# A Minibinder Meets a Pyridoxamine 5'-Phosphate Oxidase Family Protein, Swap by Swap

Our target is a pyridoxamine 5'-phosphate oxidase family protein from Chloroflexota bacterium, and the chain may be one domain of it.

Target sequence: MIDWTEELLTQIEAFSRVALSYPGIDGYPVVLPLPLAFDRDKRCFTLPIPHQRPVPASMEQVSLTLLRYDEQMKGERYLLLYGHMTETGKDWTFTPSHVVLRQWRRRA

Starting binder: MDEEELLKWIKRVTENSKEYLGPNTSVFIFIDTEEHEAEIIFETPDEIITLIFDYKTGEYFVLLKIR

Here is the predicted structure of the unmutated complex.
């Protein structure tokens, strides 16, 4: 479960863009960059997804990536949110259920 | 996953995503056979988006860097 501390909420709100990923109907992932639209009270994201995007095979295996700098510049840190999408009117809503802090470094 | 299946996977993911990222998107692909890991990098004028695929497990995750 996500511990929705004020620190986490503030970190999310500091970003302007996110990367959305979901399984496409052909069985292969789709990746979309989108503007950040986070509702801190509902703890969900509004996704203004383009009309002509690939149809998702599942709304339950969705991820949303936020960038987080490592202050020591040892590597890039990413806030990964896993959860599901629901379609509401013309927009989709992403509801996170799990958060992972990921450090990725370029291989030597 | 064997090499032929991996290359098909990379091709399909690239095709599915590049169309929606725009015509100015560069794609770079790196494969680490020791770790069974494929890295697909989409570079747009505004962002770098990296898909990391563990083709031993079939799991993937996405990284985003704002330029």

Every structure here is computed, and every change in binding you hear about is predicted, not measured.

## 1. F61A

We begin on strand 4 of the binder, with the swap F61A. Carrying F61A, the binder is probably weaker than the running best, which for now is the starting design. F61 lies against the target's L80 and R102. The model finds no settled place for A61. My inference is that a small methyl group can't replace a broad aromatic ring here. The start stays the running best.

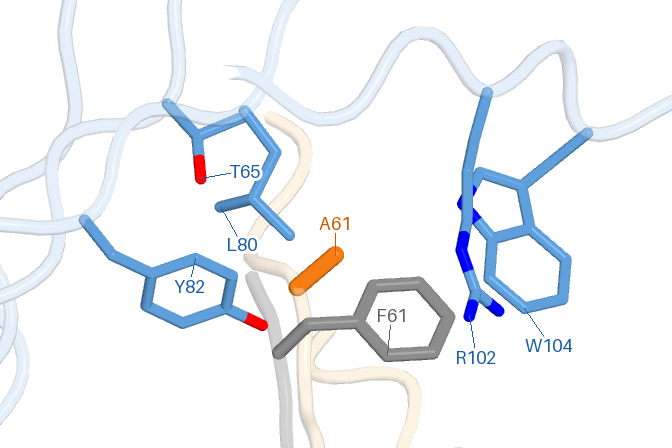
Close-up of F61A, with the old side chain in gray, the new one in orange, and the target's T65, L80, Y82, R102 and W104 in blue. Here and below, any dashes link polar atoms that lie close in one sampled model; some don't hold up in repeat predictions, and the text doesn't count them.

## 2. E47K/K65R

Now two swaps together: E47K on strand 3 and K65R on strand 4. For this mutant, binding to the target is predicted to deteriorate badly. In the start, the binder's E47 forms a salt bridge with the target's R17 and touches P33, while K65 pairs with the target's E76. Neither new side chain gets a reliable position. K47 would bring a positive charge up to the positive R17, which probably hurts; K65R keeps its charge, but its share isn't isolated. The start holds.

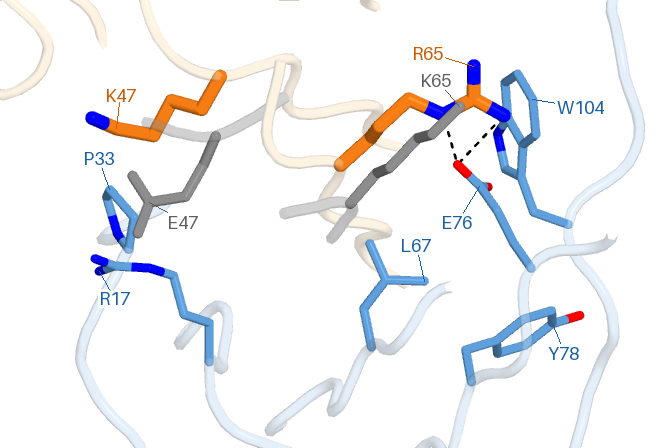
Close-up of E47K and K65R, with the target's R17, P33, L67, E76, Y78 and W104.

## 3. L63G/L64W

Two neighbors on strand 4 change at once, L63G and L64W. With both installed, the binder will, by prediction, prove inferior. L63 sits on the target's Y78 and W104, and L64 on R17, V18 and A19. The model can't place W64 with confidence, and G63 has no side chain to place. Losing the greasy side chain at 63 likely costs something, but the pair can't tell us how the blame divides. The start remains the running best.

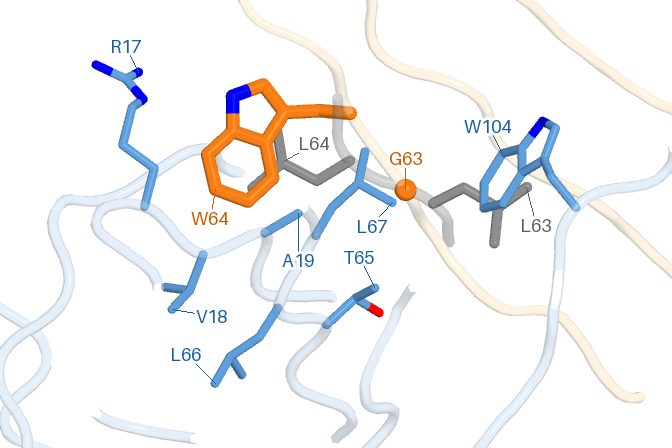
Close-up of L63G and L64W, with the target's R17, V18, A19, T65, L66, L67 and W104.

## 4. E47R

Back to strand 3 for one swap, E47R. This mutant is predicted to lose a great deal of affinity. The salt bridge from E47 to the target's R17 goes, as does the packing on P33, and R47 has no dependable pose. With nothing else changed, the inference is cleaner: an arginine facing an arginine probably repels. The start is still our running best.

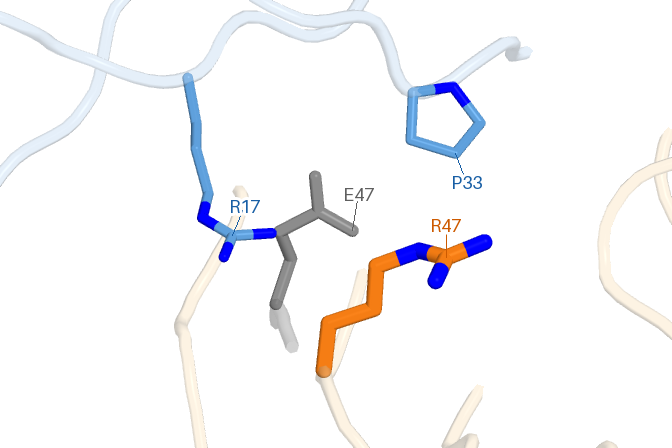
Close-up of E47R beside the target's R17 and P33.

## 5. Y20A

Next comes helix 1 and the swap Y20A. Carrying Y20A, the binder is probably stronger than the running best. That may surprise you, because Y20 rests on the target's L32, R53 and P54 and its side chain hydrogen-bonds to the backbone of Q52. A20 keeps only L32 and P54. Elsewhere, though, the binder's E19 now reaches P54, and F42 and I49 both reach V31. Perhaps the smaller side chain lets its neighbors come closer. Y20A is carried forward as the new running best.

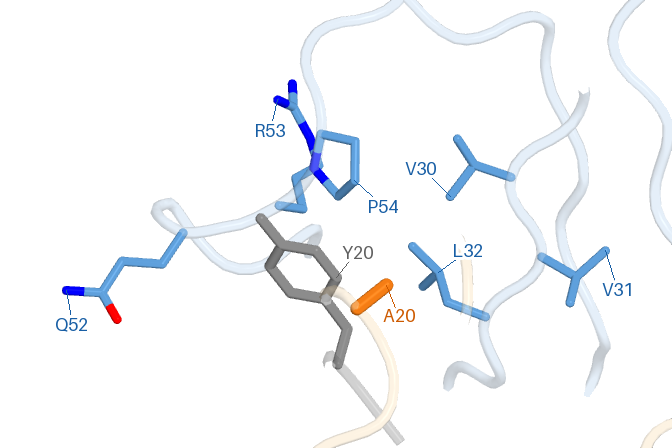
Close-up of Y20A, with the target's V30, V31, L32, Q52, R53 and P54.

## 6. E47Q/Y60R

On top of Y20A, we try E47Q on strand 3 with Y60R on strand 4. For this mutant, binding is expected to deteriorate sharply. E47 has its salt bridge to the target's R17 and its contact with P33; Y60 lies on P29. Neither Q47 nor R60 is placed with any certainty. Glutamine is close to glutamate in size but has no charge, so the lost charge is a likely part of the trouble. Y60R may add its own cost. The running best is unchanged.

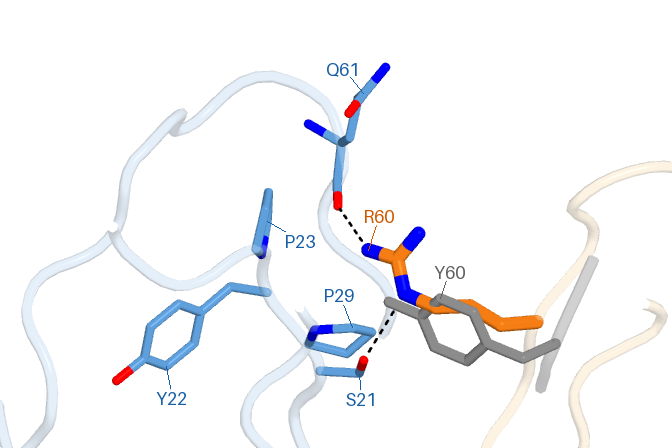
Close-up of Y60R, with the target's S21, Y22, P23, P29 and Q61.

## 7. A20M/L63P

Here A20 on the helix becomes methionine, and L63 on strand 4 becomes proline. With A20M/L63P installed, the binder will probably prove inferior. M20 actually touches more of the target, adding P50, Q52 and R53 to L32 and P54. But the contacts that arrived with A20, from E19, F42 and I49, disappear, and P63 keeps Y78 while losing W104. A bulkier residue at 20 may push those neighbors away, though L63P muddies the reading. Y20A stays the running best.

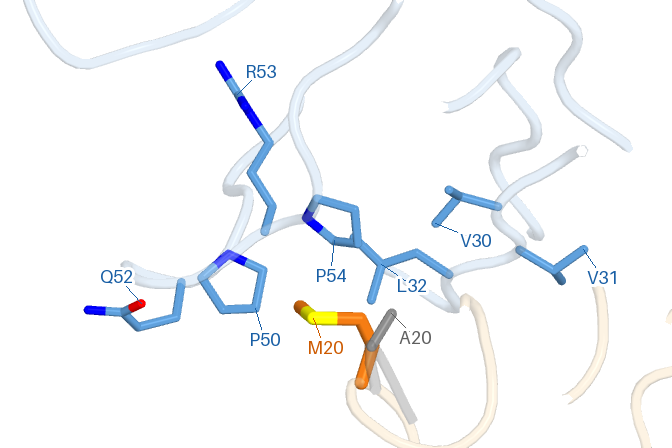
Close-up of A20M, with the target's V30, V31, L32, P50, Q52, R53 and P54.

## 8. F61Q

We return to strand 4 with F61Q. This mutant is predicted to lose much of its affinity. In the running best, F61 covers the target's L80, R102 and W104, and the model gives Q61 no firm position there. A polar amide is probably a poor stand-in for an aromatic ring among these residues. The running best stands.

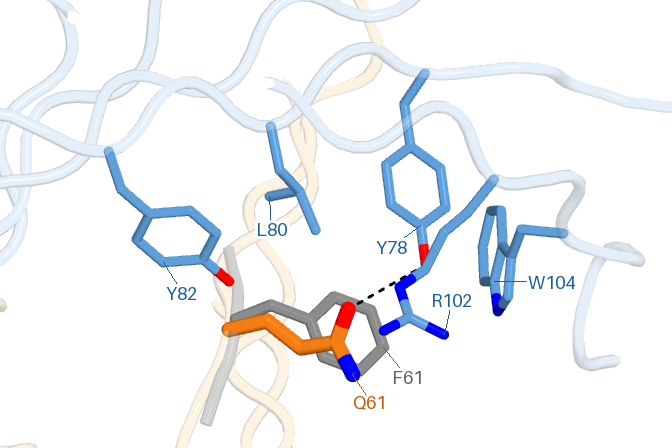
Close-up of F61Q, with the target's Y78, L80, Y82, R102 and W104.

## 9. E39R/E47R

Two acids on neighboring strands turn basic, E39R on strand 2 and E47R on strand 3. Carrying both, the binder is probably far weaker than the running best. E39 bridges to the target's R106 and leans on W104; E47 bridges to R17. Neither arginine is confidently placed. Like charges now face each other at both sites, a plausible reason for the fall. E47R already looks very costly alone, so the part played by E39R stays open. No change to the running best.

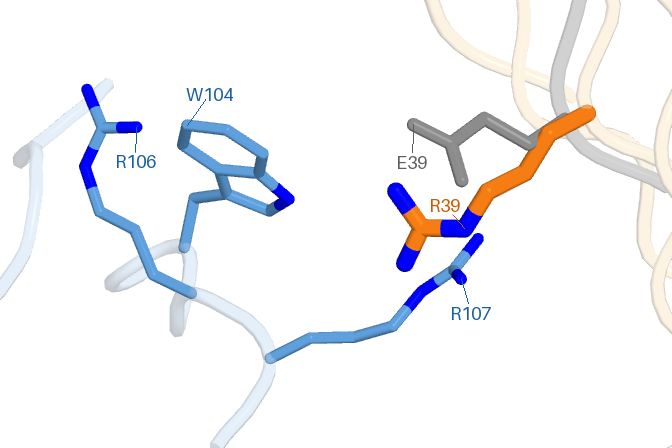
Close-up of E39R, with the target's W104, R106 and R107.

## 10. F61I

What about a greasy but non-aromatic residue at 61, the swap F61I? For this mutant, binding is predicted to deteriorate strongly. I61 does find a place, on the target's Y78, L80 and W104, but it gives up R102. The binder's E39 gains a salt bridge with R107, while L63 loses W104 and I49 loses V31. So greasiness alone doesn't seem enough; the flat ring beside R102 may be what matters. The running best holds.

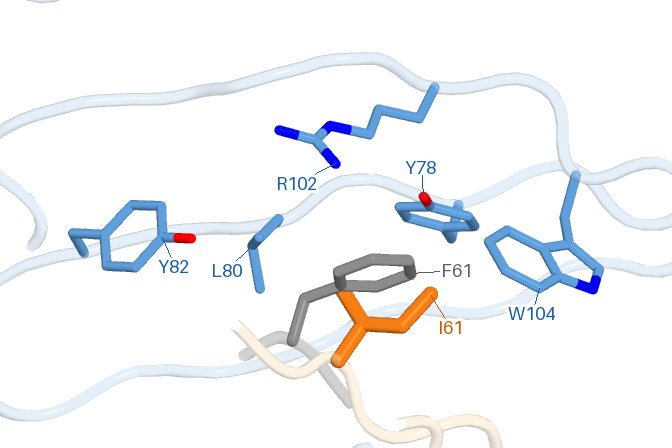
Close-up of F61I, with the target's Y78, L80, Y82, R102 and W104.

## 11. V13I/I52F

Two buried-type side chains grow here: V13I on helix 1 and I52F on strand 3. With both installed, the binder will, by prediction, prove much inferior. V13 sits on the target's P29, and I52 on W104. The model settles neither replacement. Extra size may simply not fit, but the pair doesn't say at which position. Y20A remains the running best.

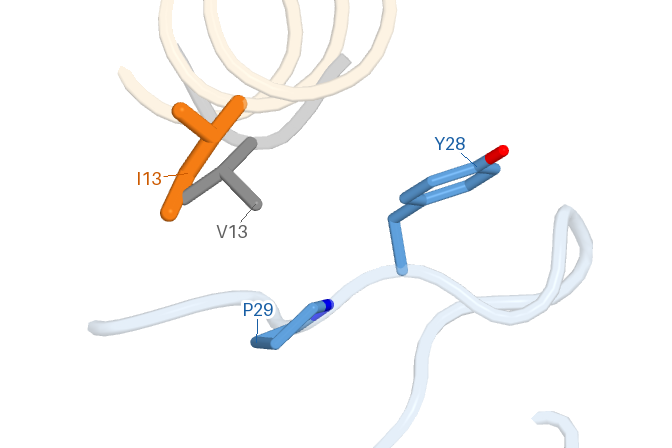
Close-up of V13I laid onto the earlier design's pose, with the target's Y28 and P29.

## 12. K8E/F61I

F61I comes back, now joined by K8E on helix 1. This mutant is predicted to lose a lot of affinity. Position 8 only grazes the target's Y28, before and after. I61 again gives up R102, and this time L80 too. The binder's E37 picks up a salt bridge with R106, while F42 and I49 let go of V31. The missing aromatic ring is the likelier culprit, since F61I fares just as poorly without K8E. The running best is kept.

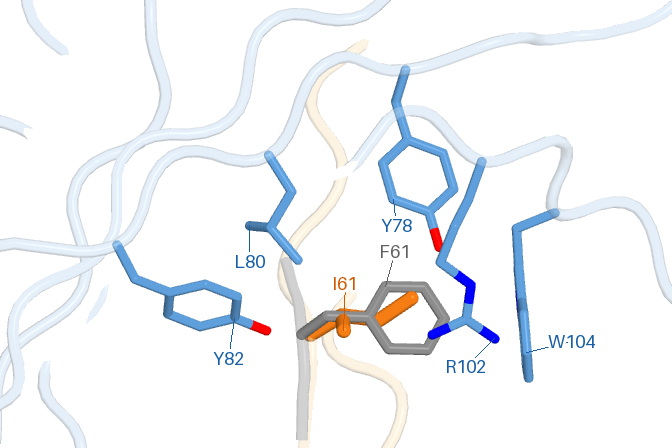
Close-up of F61I, from the mutant that also carries K8E, with the target's Y78, L80, Y82, R102 and W104.

## 13. L21M/L64Y

Now L21M on helix 1 travels with L64Y on strand 4. Carrying L21M/L64Y, the binder is probably stronger than the running best. M21 keeps the target's P33 and adds L32. Y64 keeps R17, V18 and A19 and adds T65. I49 also gains A19 and L32, though V62 loses V31. Tyrosine's larger, partly polar side chain plausibly suits this mixed patch, but the two swaps aren't separated. Both join Y20A in the new running best.

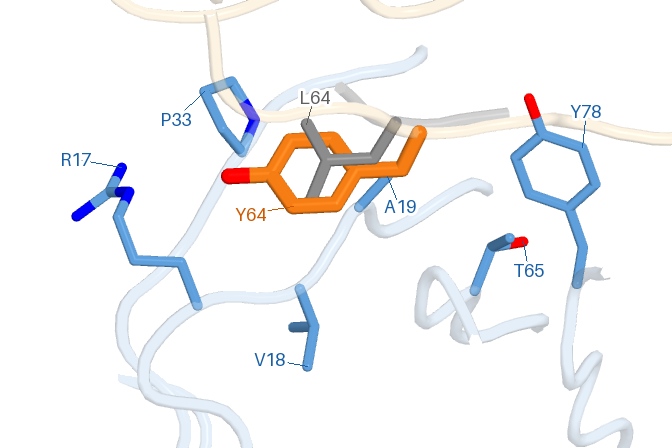
Close-up of L64Y, with the target's R17, V18, A19, P33, T65 and Y78.

## 14. V13F

Position 13 on the helix is tested alone, as V13F. For this mutant, binding is predicted to deteriorate heavily. Yet F13 keeps the target's P29 and adds V31, and R12 gains a hydrogen bond to Y28. The only contact listed as lost is N16 on V30. The contacts don't explain this result; crowding by the larger ring is a guess. The running best stays put.

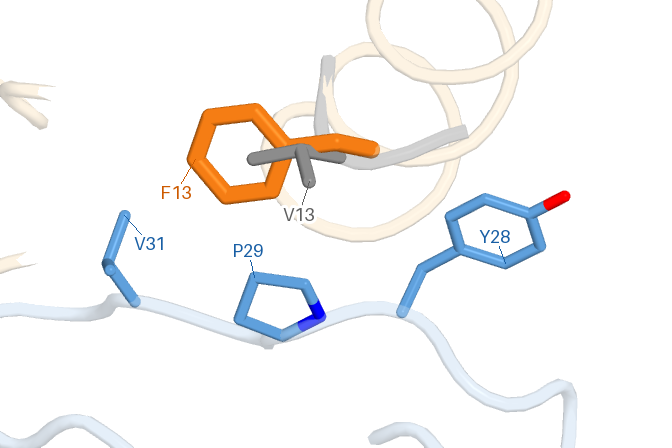
Close-up of V13F, with the target's Y28, P29 and V31.

## 15. E47D/I66P

Strand 3 takes E47D, and the end of strand 4 takes I66P. With both installed, the binder will, by prediction, prove superior. D47 keeps both the salt bridge to the target's R17 and the contact with P33. Position 66 is marginal throughout: I66 grazes R17, and P66 grazes L67. Aspartate holds on to the negative charge, which fits its being tolerated, but we can't say which swap brings the gain. Both are carried forward.

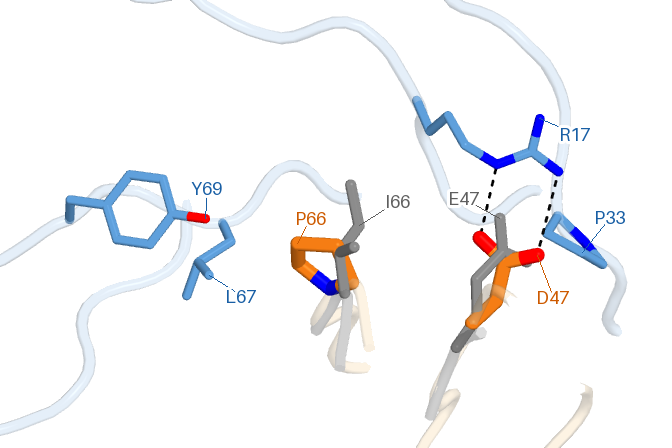
Close-up of E47D and I66P, with the target's R17, P33, L67 and Y69.

## 16. L7M/T33E

Away from the target, L7M on helix 1 pairs with T33E in a loop. This mutant is predicted to keep its affinity, about level with the running best. Neither position has a lasting contact with the target, before or after, so a flat result is unsurprising. The running best carries on without them.

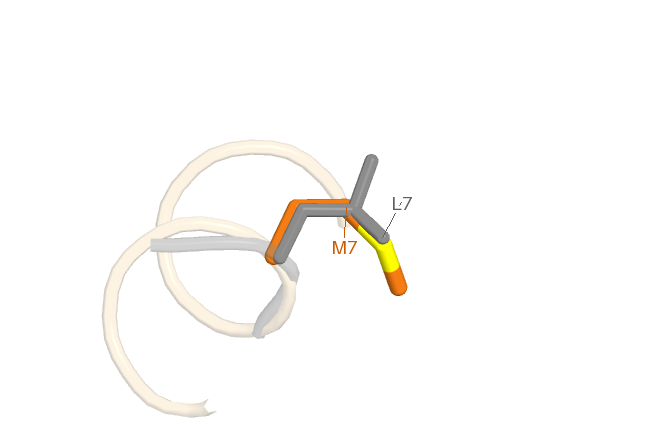
Close-up of L7M, where no target residue is close enough to be drawn.

## 17. F30I

On strand 1 we try F30I. Carrying F30I, the binder is probably no different from the running best. F30 just brushes the target's R106, whereas I30 packs against it. That extra contact seems to buy nothing, perhaps because this is a minor spot at the edge. The running best is retained.

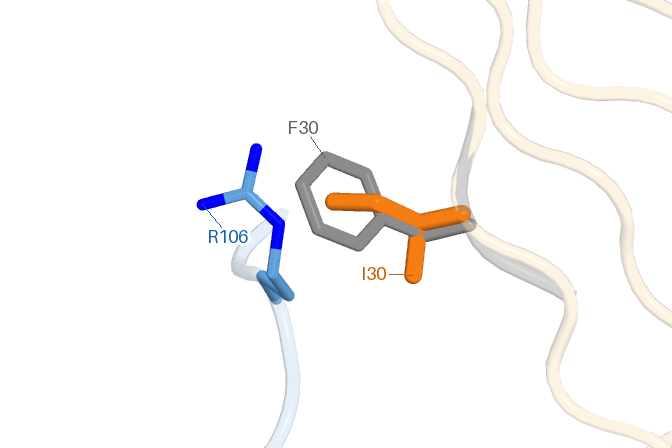
Close-up of F30I beside the target's R106.

## 18. D47V/L63M

D47V on strand 3 comes with L63M on strand 4. For this mutant, binding is predicted to deteriorate greatly. V47 still touches the target's R17 and P33, but the salt bridge is gone. M63 keeps both Y78 and W104. The binder's N16, I49 and Y64 each drop a contact as well. Loss of the negative charge at 47 is the likeliest reason, though L63M isn't tested alone. The running best survives.

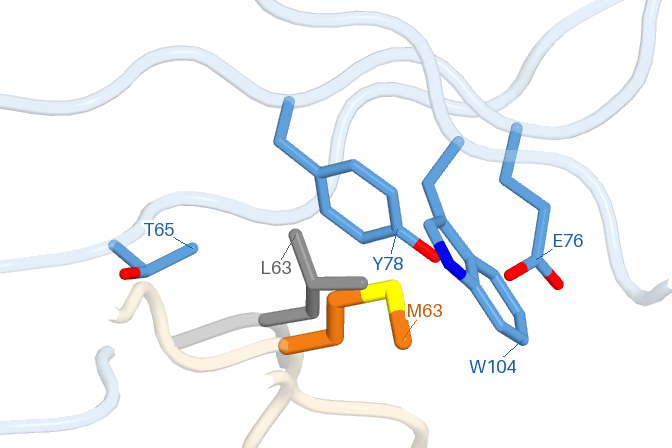
Close-up of L63M, with the target's T65, E76, Y78 and W104.

## 19. R12N/F30M

Last, R12N on helix 1 and F30M on strand 1. With both installed, the binder will probably prove equivalent. N12 stays on the target's Y28, as R12 does, and M30 packs on R106 where F30 only skims it. Arginine's length and charge don't appear essential at 12. The running best is unchanged.

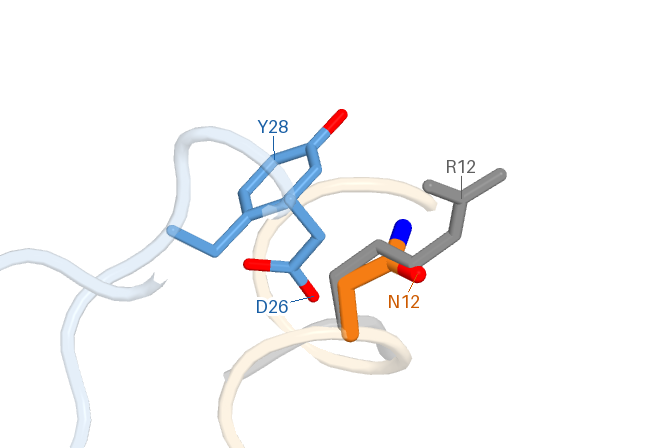
Close-up of R12N, with the target's D26 and Y28.

## The design we end with

The overall best is the E47D/I66P mutant, which also carries Y20A, L21M and L64Y. It is predicted to bind far more strongly than the start.

Final binder: MDEEELLKWIKRVTENSKEAMGPNTSVFIFIDTEEHEAEIIFETPDDIITLIFDYKTGEYFVLYKPR

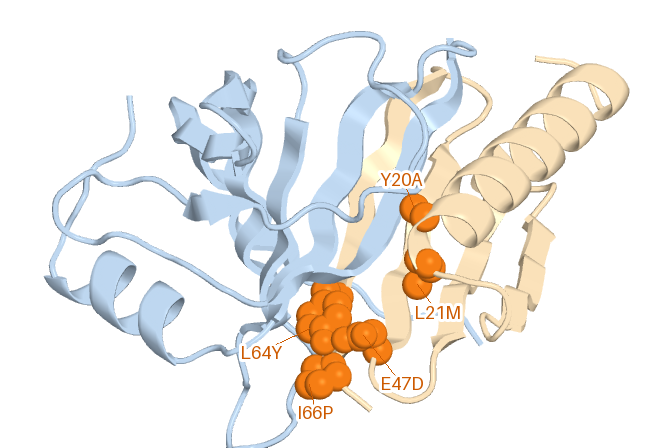
The whole final complex, with the target in pale blue, the binder in pale orange, and the side chains that differ from the start as orange spheres.

## What this target wants from a binder

The predictions favor an acid at 47, facing the target's R17. Aspartate keeps that salt bridge, and every mutant with a basic or uncharged residue there falls far behind, although only E47R is tested alone. Acids also suit 39 and 37, near the target's R106 and R107, but E39 changes only alongside E47, and E37 is never changed.

At 61 they favor phenylalanine, against L80, R102 and W104. Alanine, glutamine and isoleucine all do worse, so keep the aromatic ring.

On the helix, valine at 13 looks best left alone: phenylalanine is predicted to be much worse, and isoleucine fails in a pair. A small residue at 20 helps, even at the price of a hydrogen bond, so count contacts with caution.

Leucine at 63, on Y78 and W104, is worth keeping, though each of its swaps has a partner. Tyrosine at 64 and methionine at 21 come as a winning pair, with the credit unshared. Positions 7, 12, 30 and 33 look tolerant of the swaps tried, and are poor places to look for large gains.